# Mutations in a minibinder against an Opitutae histidine phosphatase family protein

The target was a histidine phosphatase family protein from Opitutae. Its site comprised a largely hydrophobic helical patch, a neighboring proline-containing loop, and a region rich in lysine and arginine beside a tryptophan.

Target sequence: MSVNEKEDSVNPQPQSGKLLILVRHAKSSWKNLESSDFDRPLNKRGLRDAPEMGHRLASKYSVPDHFASSPAARAWATAKLIANAWDFPEDKLLPLPAAYEASASTLLGIVSEFPSAANSAALAAHNPSTTILVNFLTGSDIPNIPTCGVAVIRLPIANWHEIEEGGGEMVEYDFPKNLSGEGA

The binder had 66 residues, with three helices and an acidic loop between the second and third.

Starting sequence: MSISDRRLERLRERWYRRYEEGFQEFLAANPGVPGTERSRRAFIYESDFPYDFYDPDDDDRDAFYQ

Predicted starting complex, target first:
Amino acid sequence: MSVNEKEDSVNPQPQSGKLLILVRHAKSSWKNLESSDFDRPLNKRGLRDAPEMGHRLASKYSVPDHFASSPAARAWATAKLIANAWDFPEDKLLPLPAAYEASASTLLGIVSEFPSAANSAALAAHNPSTTILVNFLTGSDIPNIPTCGVAVIRLPIANWHEIEEGGGEMVEYDFPKNLSGEGA
Amino acid sequence: MSISDRRLERLRERWYRRYEEGFQEFLAANPGVPGTERSRRAFIYESDFPYDFYDPDDDDRDAFYQ
Repeated sequence: MSVNEKEDSVNPQPQSGKLLILVRHAKSSWKNLESSDFDRPLNKRGLRDAPEMGHRLASKYSVPDHFASSPAARAWATAKLIANAWDFPEDKLLPLPAAYEASASTLLGIVSEFPSAANSAALAAHNPSTTILVNFLTGSDIPNIPTCGVAVIRLPIANWHEIEEGGGEMVEYDFPKNLSGEGA
Repeated sequence: MSISDRRLERLRERWYRRYEEGFQEFLAANPGVPGTERSRRAFIYESDFPYDFYDPDDDDRDAFYQ
């Protein structure tokens, strides 16, 4: 006797492929001008926006199979707050030092190496490279992704290493001040 | 350089061009802000251009004036 179980997900699994969720870290603080850039924390707005954007994501998409972040304090805090809203286990949140101050080419390389078993993945990173990568993957013309902005991209690929220019569909683009749930 | 690398570099150049246009609009709207490299870096990392240049509820406004 065999038991067939299939995990249902709000991620767009029926179209085959991978779902990529790219996040620019939330608003950071410049109050302590003597702290290192790496240690610069979220400001009051960032601490409000990151849980809110996490809840928006969780209302529409299943928890991702893989969630990585730049280890810079502002990106890591953003990722932790979003992970908490999504019920993603914090101890599985993967710090990726290579994502700190990474070029878009480096971010593309990071995504290409995501685990093949992950059907959905999230990455918290920095501008300009996050904006550049979103436009590269989708052919969009977003001038600048705001802090804590998110892009949900469907990629018609079986493995992450197949990721390439222009192959992605922008399922959603959202950000804290987006009152319609669509980009302004 | 690969085809993908050339496309990424072109997109990077476009992003910096748009950022520079946005920064000039920001300076015009905020005449007390100096056009220094520090204020350019604060604009790139703190502004939500094109949606707003800064949030008045932010406690980081001073970064633009240093």

All structures were modeled, so every contact and binding effect described here is a prediction rather than a measurement. Each design was made from the best design so far and compared with it.

## Design 1: D59→E/D60→N

In binder helix 3, D59 formed a salt bridge with target K31, while D60 hydrogen-bonded to target S29, N43 and the backbone of W30 and K31. With both mutations, predicted binding went up, and the pair was carried forward. E59 hydrogen-bonded to target N43 and the K44 backbone, and N60 to N43 and the backbone of S28 and W30. Glutamate's longer reach or asparagine's ability to donate hydrogen bonds may have helped.

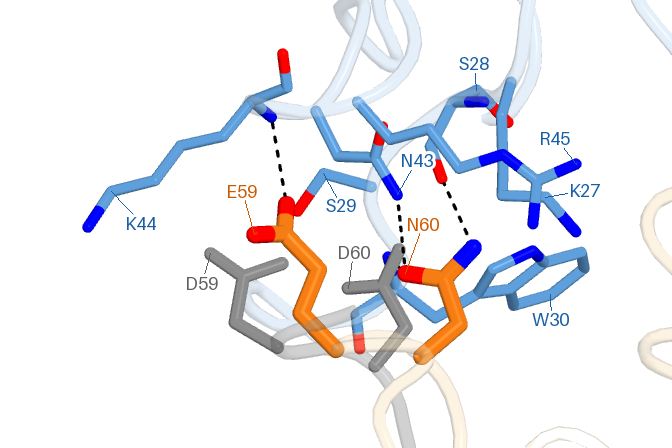
D59→E/D60→N near target S28, W30, N43 and K44, with old side chains in gray, new ones in orange and target residues in blue. Dashes in these pictures mark polar contacts in a single prediction; some don't hold up in repeat predictions, and the text doesn't count them.

## Design 2: P50→Y

Binder loop residue P50 rested against target P143. Compared with the tyrosine variant, the best design so far remained the better predicted binder. Y50 found no stable contact, and the backbone of binder F49 lost its hydrogen bond to target N144. Proline's rigid ring probably helped hold this loop against the target.

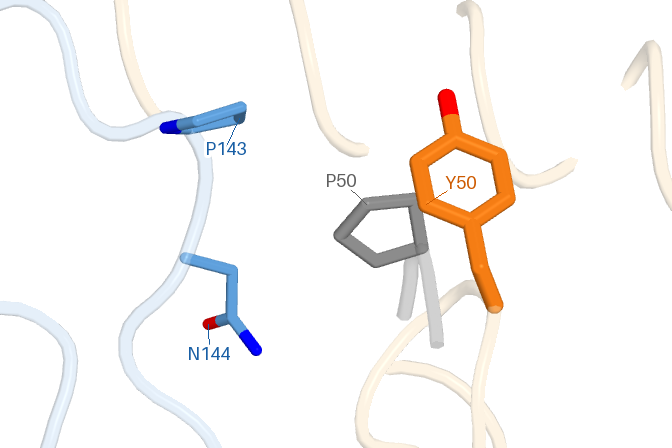
P50→Y beside target P143 and N144.

## Design 3: L8→F/A42→I

L8, in binder helix 1, contacted target S105 and F136, while A42, in helix 2, only grazed target W30. The variant's predicted affinity increased, and both mutations were kept. F8 reached across target A104, S105, L108, I132, L133 and F136, and I42 packed against W30. Both larger side chains plausibly buried more nonpolar surface, although their contributions were not separated.

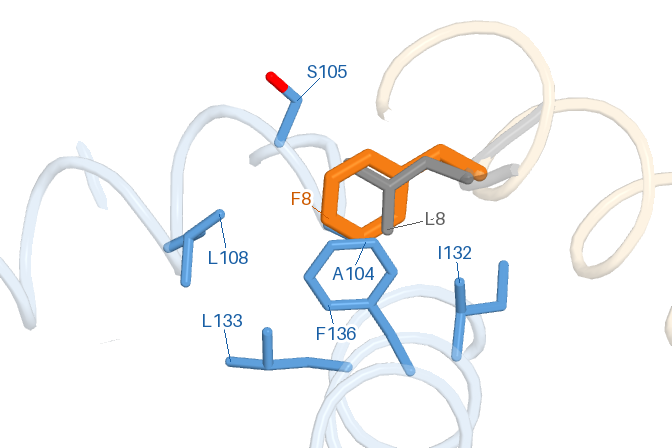
L8→F among target A104, S105, L108, I132, L133 and F136.

## Design 4: R41→W/F49→Y

R41, in binder helix 2, lay at the edge of target W30. Loop residue F49 packed against target N144 and hydrogen-bonded to it through its own backbone. The predicted consequence of the mutations was weakened binding. W41 made no lasting contact, and Y49 kept the hydrogen bond but lost the packing. Binder S47 also lost backbone hydrogen bonds to target R24 and N144, suggesting that the added bulk shifted the loop without gaining anything.

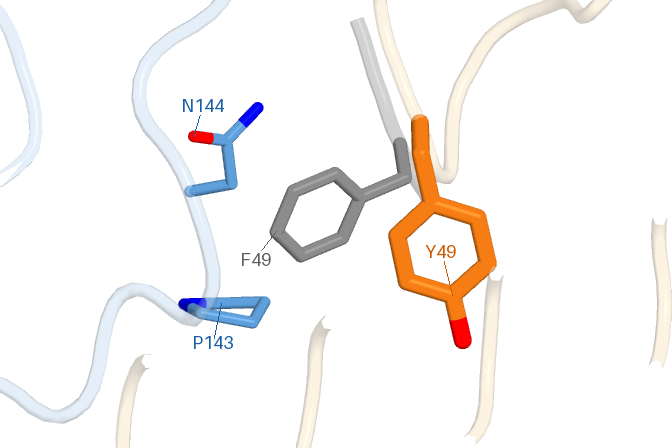
F49→Y next to target P143 and N144.

## Design 5: F49→L/E59→M

Binder F49 lay against target N144, while E59 contacted target K31, N43 and K44, hydrogen-bonding to the K44 backbone. With these mutations, modeled binding went down sharply. L49 retained only its backbone hydrogen bond, M59 had no steady partner, and binder D58 lost its salt bridge to target K27. Removing a carboxylate from among lysines was a likely cost, possibly compounded by the lost packing at position 49.

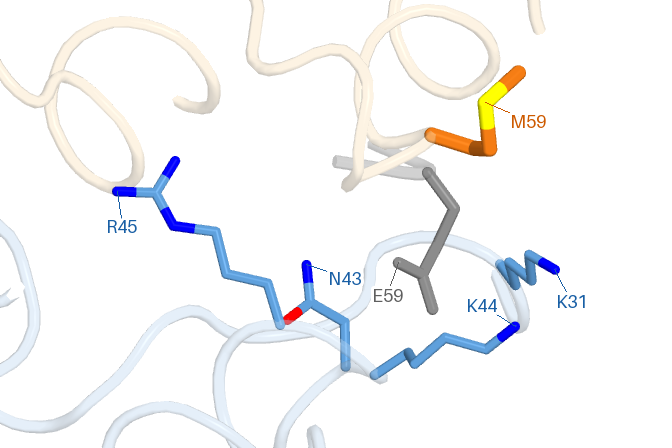
E59→M with target K31, N43, K44 and R45.

## Design 6: R18→F

R18, in binder helix 1, formed a salt bridge with target D141 and packed against P143. The best design so far was predicted to bind better than this variant. F18 still touched P143 but could not pair with D141, and binder W15 lost its hydrogen bond to the P143 backbone. Packing alone apparently did not replace the positive charge.

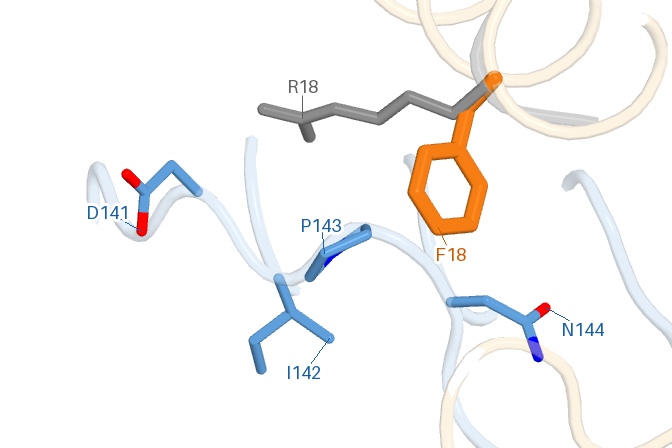
R18→F beside target D141, I142, P143 and N144.

## Design 7: Y51→W/D58→L

In the binder loop, Y51 lay against target P146 and F175, while D58 formed a salt bridge with target K27 and a hydrogen bond with N43. The variant's computed affinity decreased greatly. W51 kept the same partners, whereas L58 made no consistent contact. Losing the aspartate's polar interactions was the more evident explanation, although a cost from the bulkier tryptophan could not be excluded.

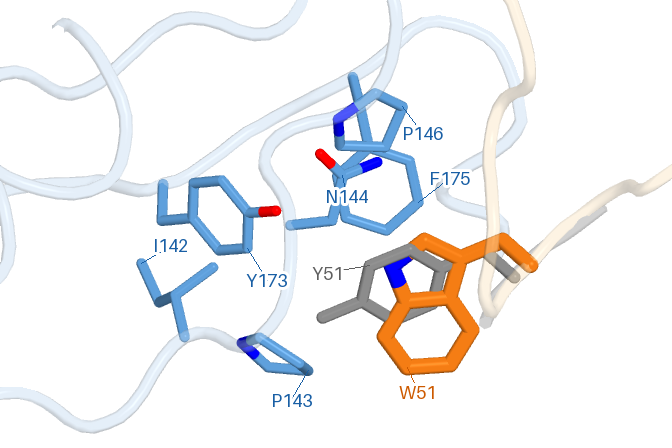
Y51→W near target P146, Y173 and F175.

## Design 8: W15→F/E59→Q

W15, in binder helix 1, packed against target P128 and T131 and hydrogen-bonded to N144 and the P143 backbone. Binder E59 engaged target K31, N43 and K44. Weakened binding was the expected consequence of replacing both. F15 packed in the same region without the hydrogen bonds, and Q59 only brushed its former partners. The loss of the indole NH, the negative charge or both probably accounted for the decline.

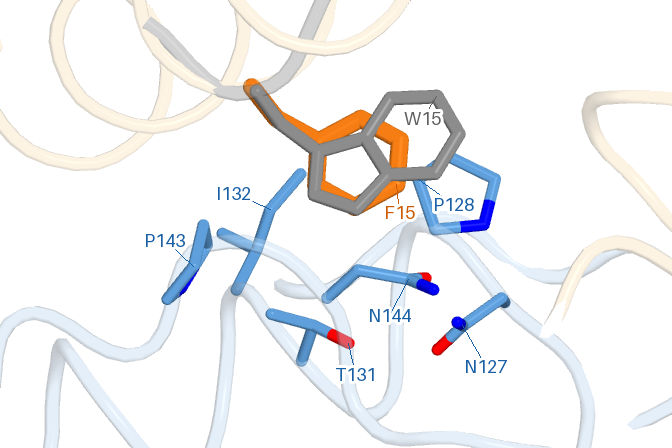
W15→F among target P128, T131, P143 and N144.

## Design 9: E46→Q/Y51→N

E46, in binder helix 2, formed a salt bridge with target R40 and hydrogen bonds with S28 and W30, while Y51 covered target P146 and F175. Predicted binding went down with this pair. Q46 kept a backbone hydrogen bond to target K27 and packing against W30, but lost the other polar interactions. N51 retained the tyrosine's partners, making the loss of the glutamate network the likelier cause.

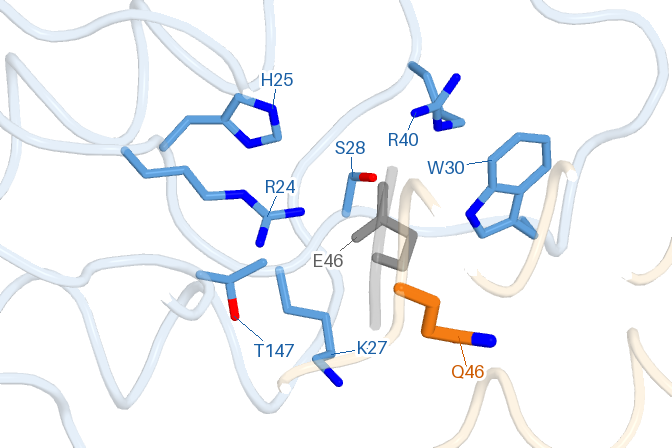
E46→Q with target K27, S28, W30 and R40.

## Design 10: Y51→N/E59→D

Binder Y51 contacted target P146 and F175, and E59 reached target K31, N43 and K44. The variant roughly matched the best design so far as a predicted binder and was not adopted. N51 stayed against P146 and F175, while D59 traded the N43 and K44 contacts for a salt bridge with K31. Unless opposing effects canceled, position 51 did not require an aromatic ring and position 59 accepted either acid.

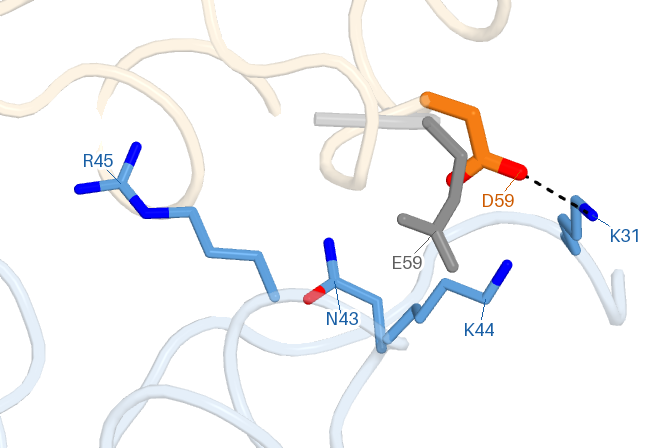
E59→D near target K31, N43, K44 and R45.

## Design 11: I42→M/E46→W

In binder helix 2, I42 and E46 both packed against target W30, and E46 also made polar contacts with target S28, W30 and R40. The variant's modeled affinity decreased. M42 still touched W30, and W46 lay against target K27 and W30, but the salt bridge and side-chain hydrogen bonds were gone. As with glutamine, the result suggested that position 46 was best served by a carboxylate, though methionine may also have contributed.

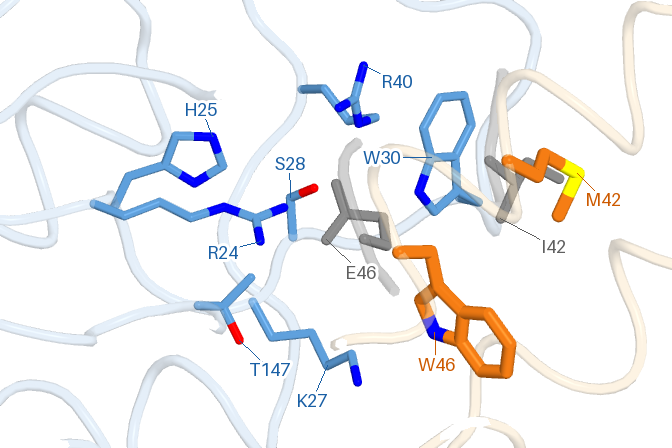
I42→M/E46→W beside target K27, S28, W30 and R40.

## Design 12: R18→E/D48→T

Binder R18 paired with target D141. Loop residue D48 formed salt bridges with target K27 and R45, touched P146 and hydrogen-bonded to T147. The computed consequence was greatly weakened binding. E18 made only glancing contact with target P143, as did T48 with K27. Salt bridges disappeared at both positions, and repulsion between E18 and D141 may have added to the cost.

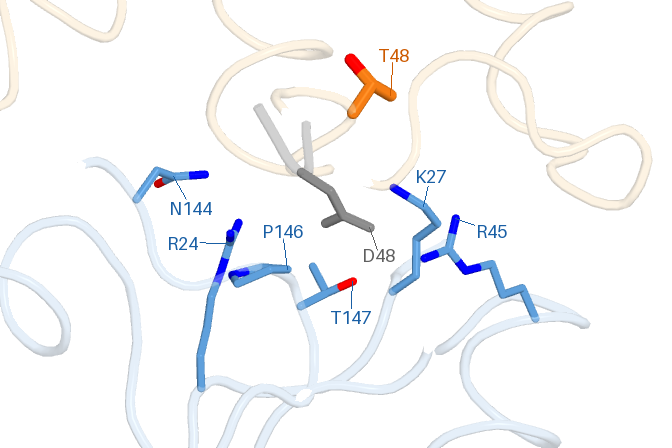
D48→T with target K27, R45, P146 and T147.

## Design 13: S4→E/D48→Y

S4, early in binder helix 1, touched target F136, while D48 engaged target K27, R45, P146 and T147. With these mutations, computed binding went down. E4 remained against F136, but Y48 merely skimmed K27. Like threonine, tyrosine could not reproduce the aspartate's salt bridges, which probably outweighed a new one between binder E59 and target K31.

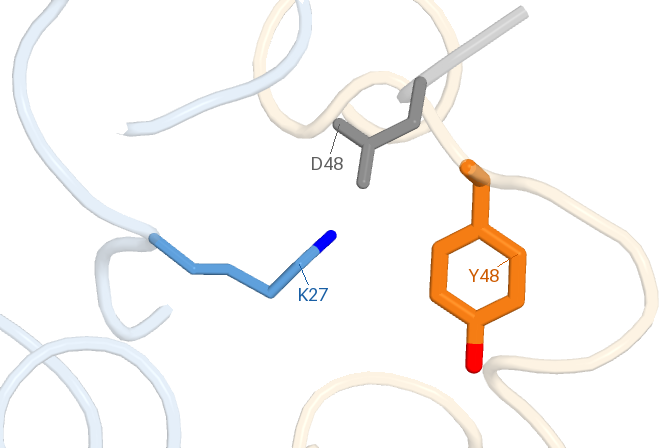
D48→Y near target K27, with the old binder superimposed on the new pose.

## Design 14: A63→P

A63, in binder helix 3, made marginal contact with target W30. Against the proline variant, the best design so far was by far the better predicted binder. P63 packed against W30, but binder E46 lost some of its contact with target S28. Proline lacks the backbone NH used in helical hydrogen bonds and may have distorted helix 3; the contacts alone did not explain so large a loss.

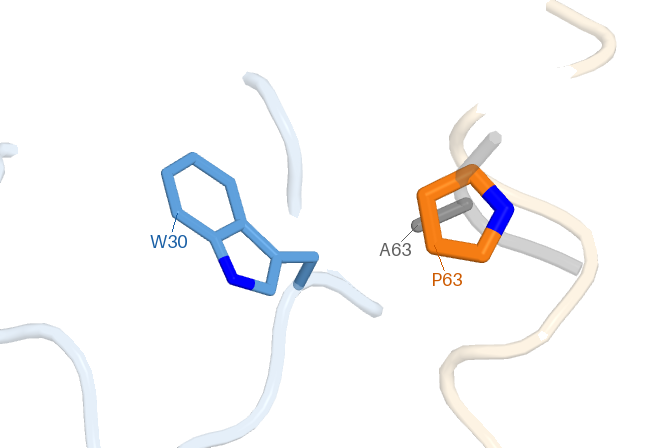
A63→P beside target W30.

## Design 15: I42→Y/A63→V

Binder I42 packed against target W30, which A63 touched only lightly. The variant's predicted affinity decreased markedly. Y42 and V63 made much the same contacts as their predecessors, but binder Y45 lost its packing against W30, and binder W15 and S47 lost hydrogen bonds to target N144. Crowding around W30 may have displaced the binder, and valine is also less suited to helices than alanine.

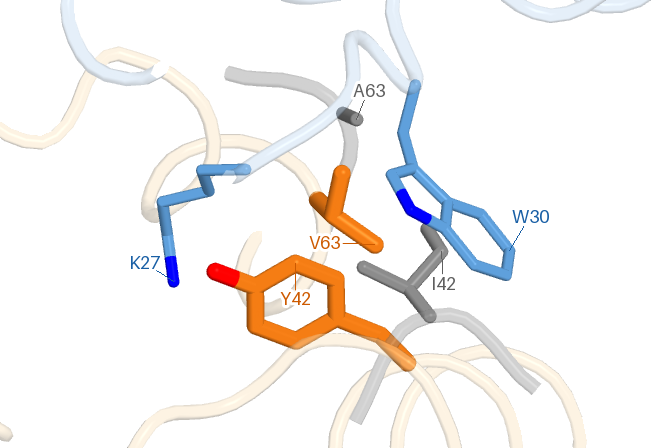
I42→Y/A63→V near target K27 and W30.

## Design 16: F8→Y/D58→E

Binder F8 occupied the hydrophobic patch around target L108, I132 and F136, while D58 engaged target K27 and N43. The predicted consequence was severely weakened binding. The variant could not be placed reliably on the target, so its contacts were unknown. Burying a hydroxyl in a nonpolar patch or lengthening a well-positioned acid could each have been responsible.

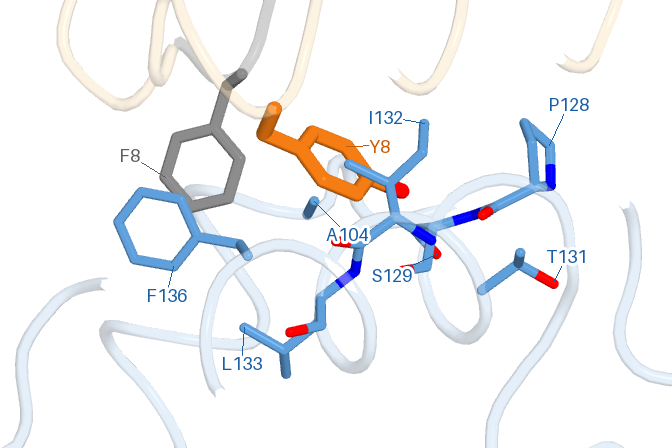
F8→Y near target A104, I132, L133 and F136, with the variant superimposed on the earlier design's pose.

## Design 17: R12→E/R18→Y

In binder helix 1, R12 lay against target I132, and R18 engaged target D141 and P143. Modeled binding went down when both were replaced. E12 and Y18 preserved the packing against I132 and P143, respectively, but the D141 salt bridge was lost. This agreed with the other mutations at position 18 in suggesting a need for positive charge, although the charge reversal at position 12 was not tested alone.

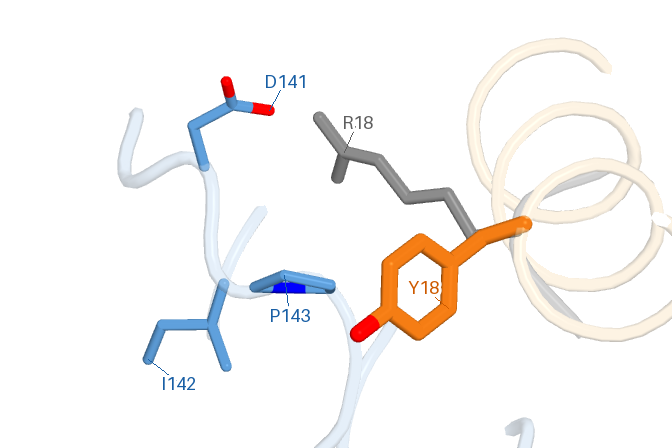
R18→Y beside target D141, I142 and P143.

## Design 18: Y19→M

Y19, in binder helix 1, had no persistent contact with the target. The methionine variant was predicted to outperform the best design so far as a binder, and the mutation was kept. M19 packed against target N144, perhaps because its flexible side chain fitted where the rigid ring had not. Elsewhere, binder R41 and N60 gained packing against target W30 while Y45 lost it, so the benefit may not have been purely local.

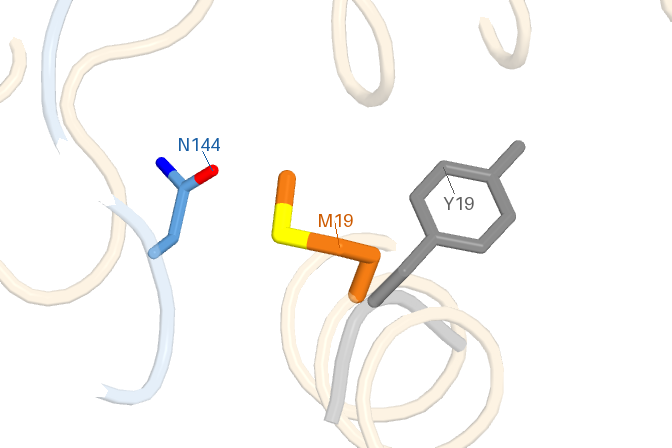
Y19→M next to target N144.

## The final design: L8→F/Y19→M/A42→I/D59→E/D60→N

Design 18, which also carried the mutations of designs 1 and 3, was the best overall. It was predicted to bind far better than the starting design, and its interface was modeled with confidence.

Final sequence: MSISDRRFERLRERWYRRMEEGFQEFLAANPGVPGTERSRRIFIYESDFPYDFYDPDDENRDAFYQ

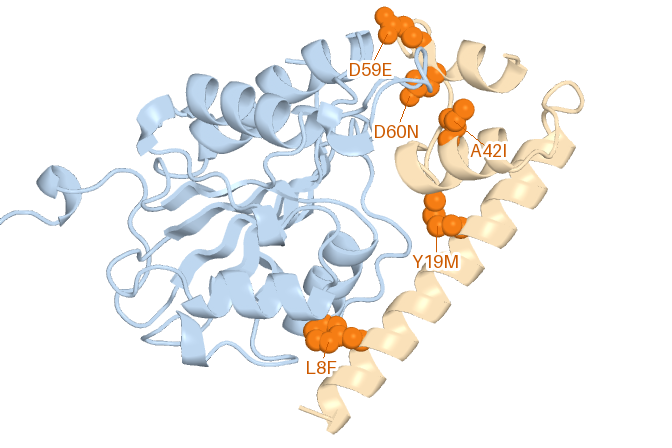
The final complex, with the target in pale blue, the binder in pale orange and the side chains that differ from the start as orange spheres.

## What the predictions favored

Along binder helix 1, the predictions favored a hydrophobic face with polar support. F8 and L11 covered the patch around target I132 and F136, W15 combined packing with a hydrogen bond to target N144, and flexible M19 lay against N144. Binder R7 paired with target E165, and R14 and R18 with target D141. Of these arginines only R18 was varied, and every design replacing it lost predicted affinity.

Facing the target's basic region, the predictions favored acids: glutamate at binder position 46, aspartate at 48 and 58, and apparently either at 59. Around target W30, they favored modestly sized side chains, namely binder I42, N60 and A63. In the binder loop, proline was preferred to tyrosine at position 50, whereas position 51 appeared more tolerant.

The predictions disfavored exchanging the tested salt bridges for neutral or aromatic side chains, placing proline at position 63, and adding further bulk around target W30. Even the conservative pair F8→Y/D58→E was poorly tolerated. Because most mutations came in pairs, the preferences at binder positions 18, 19, 50 and 63, each changed alone, were the most directly supported.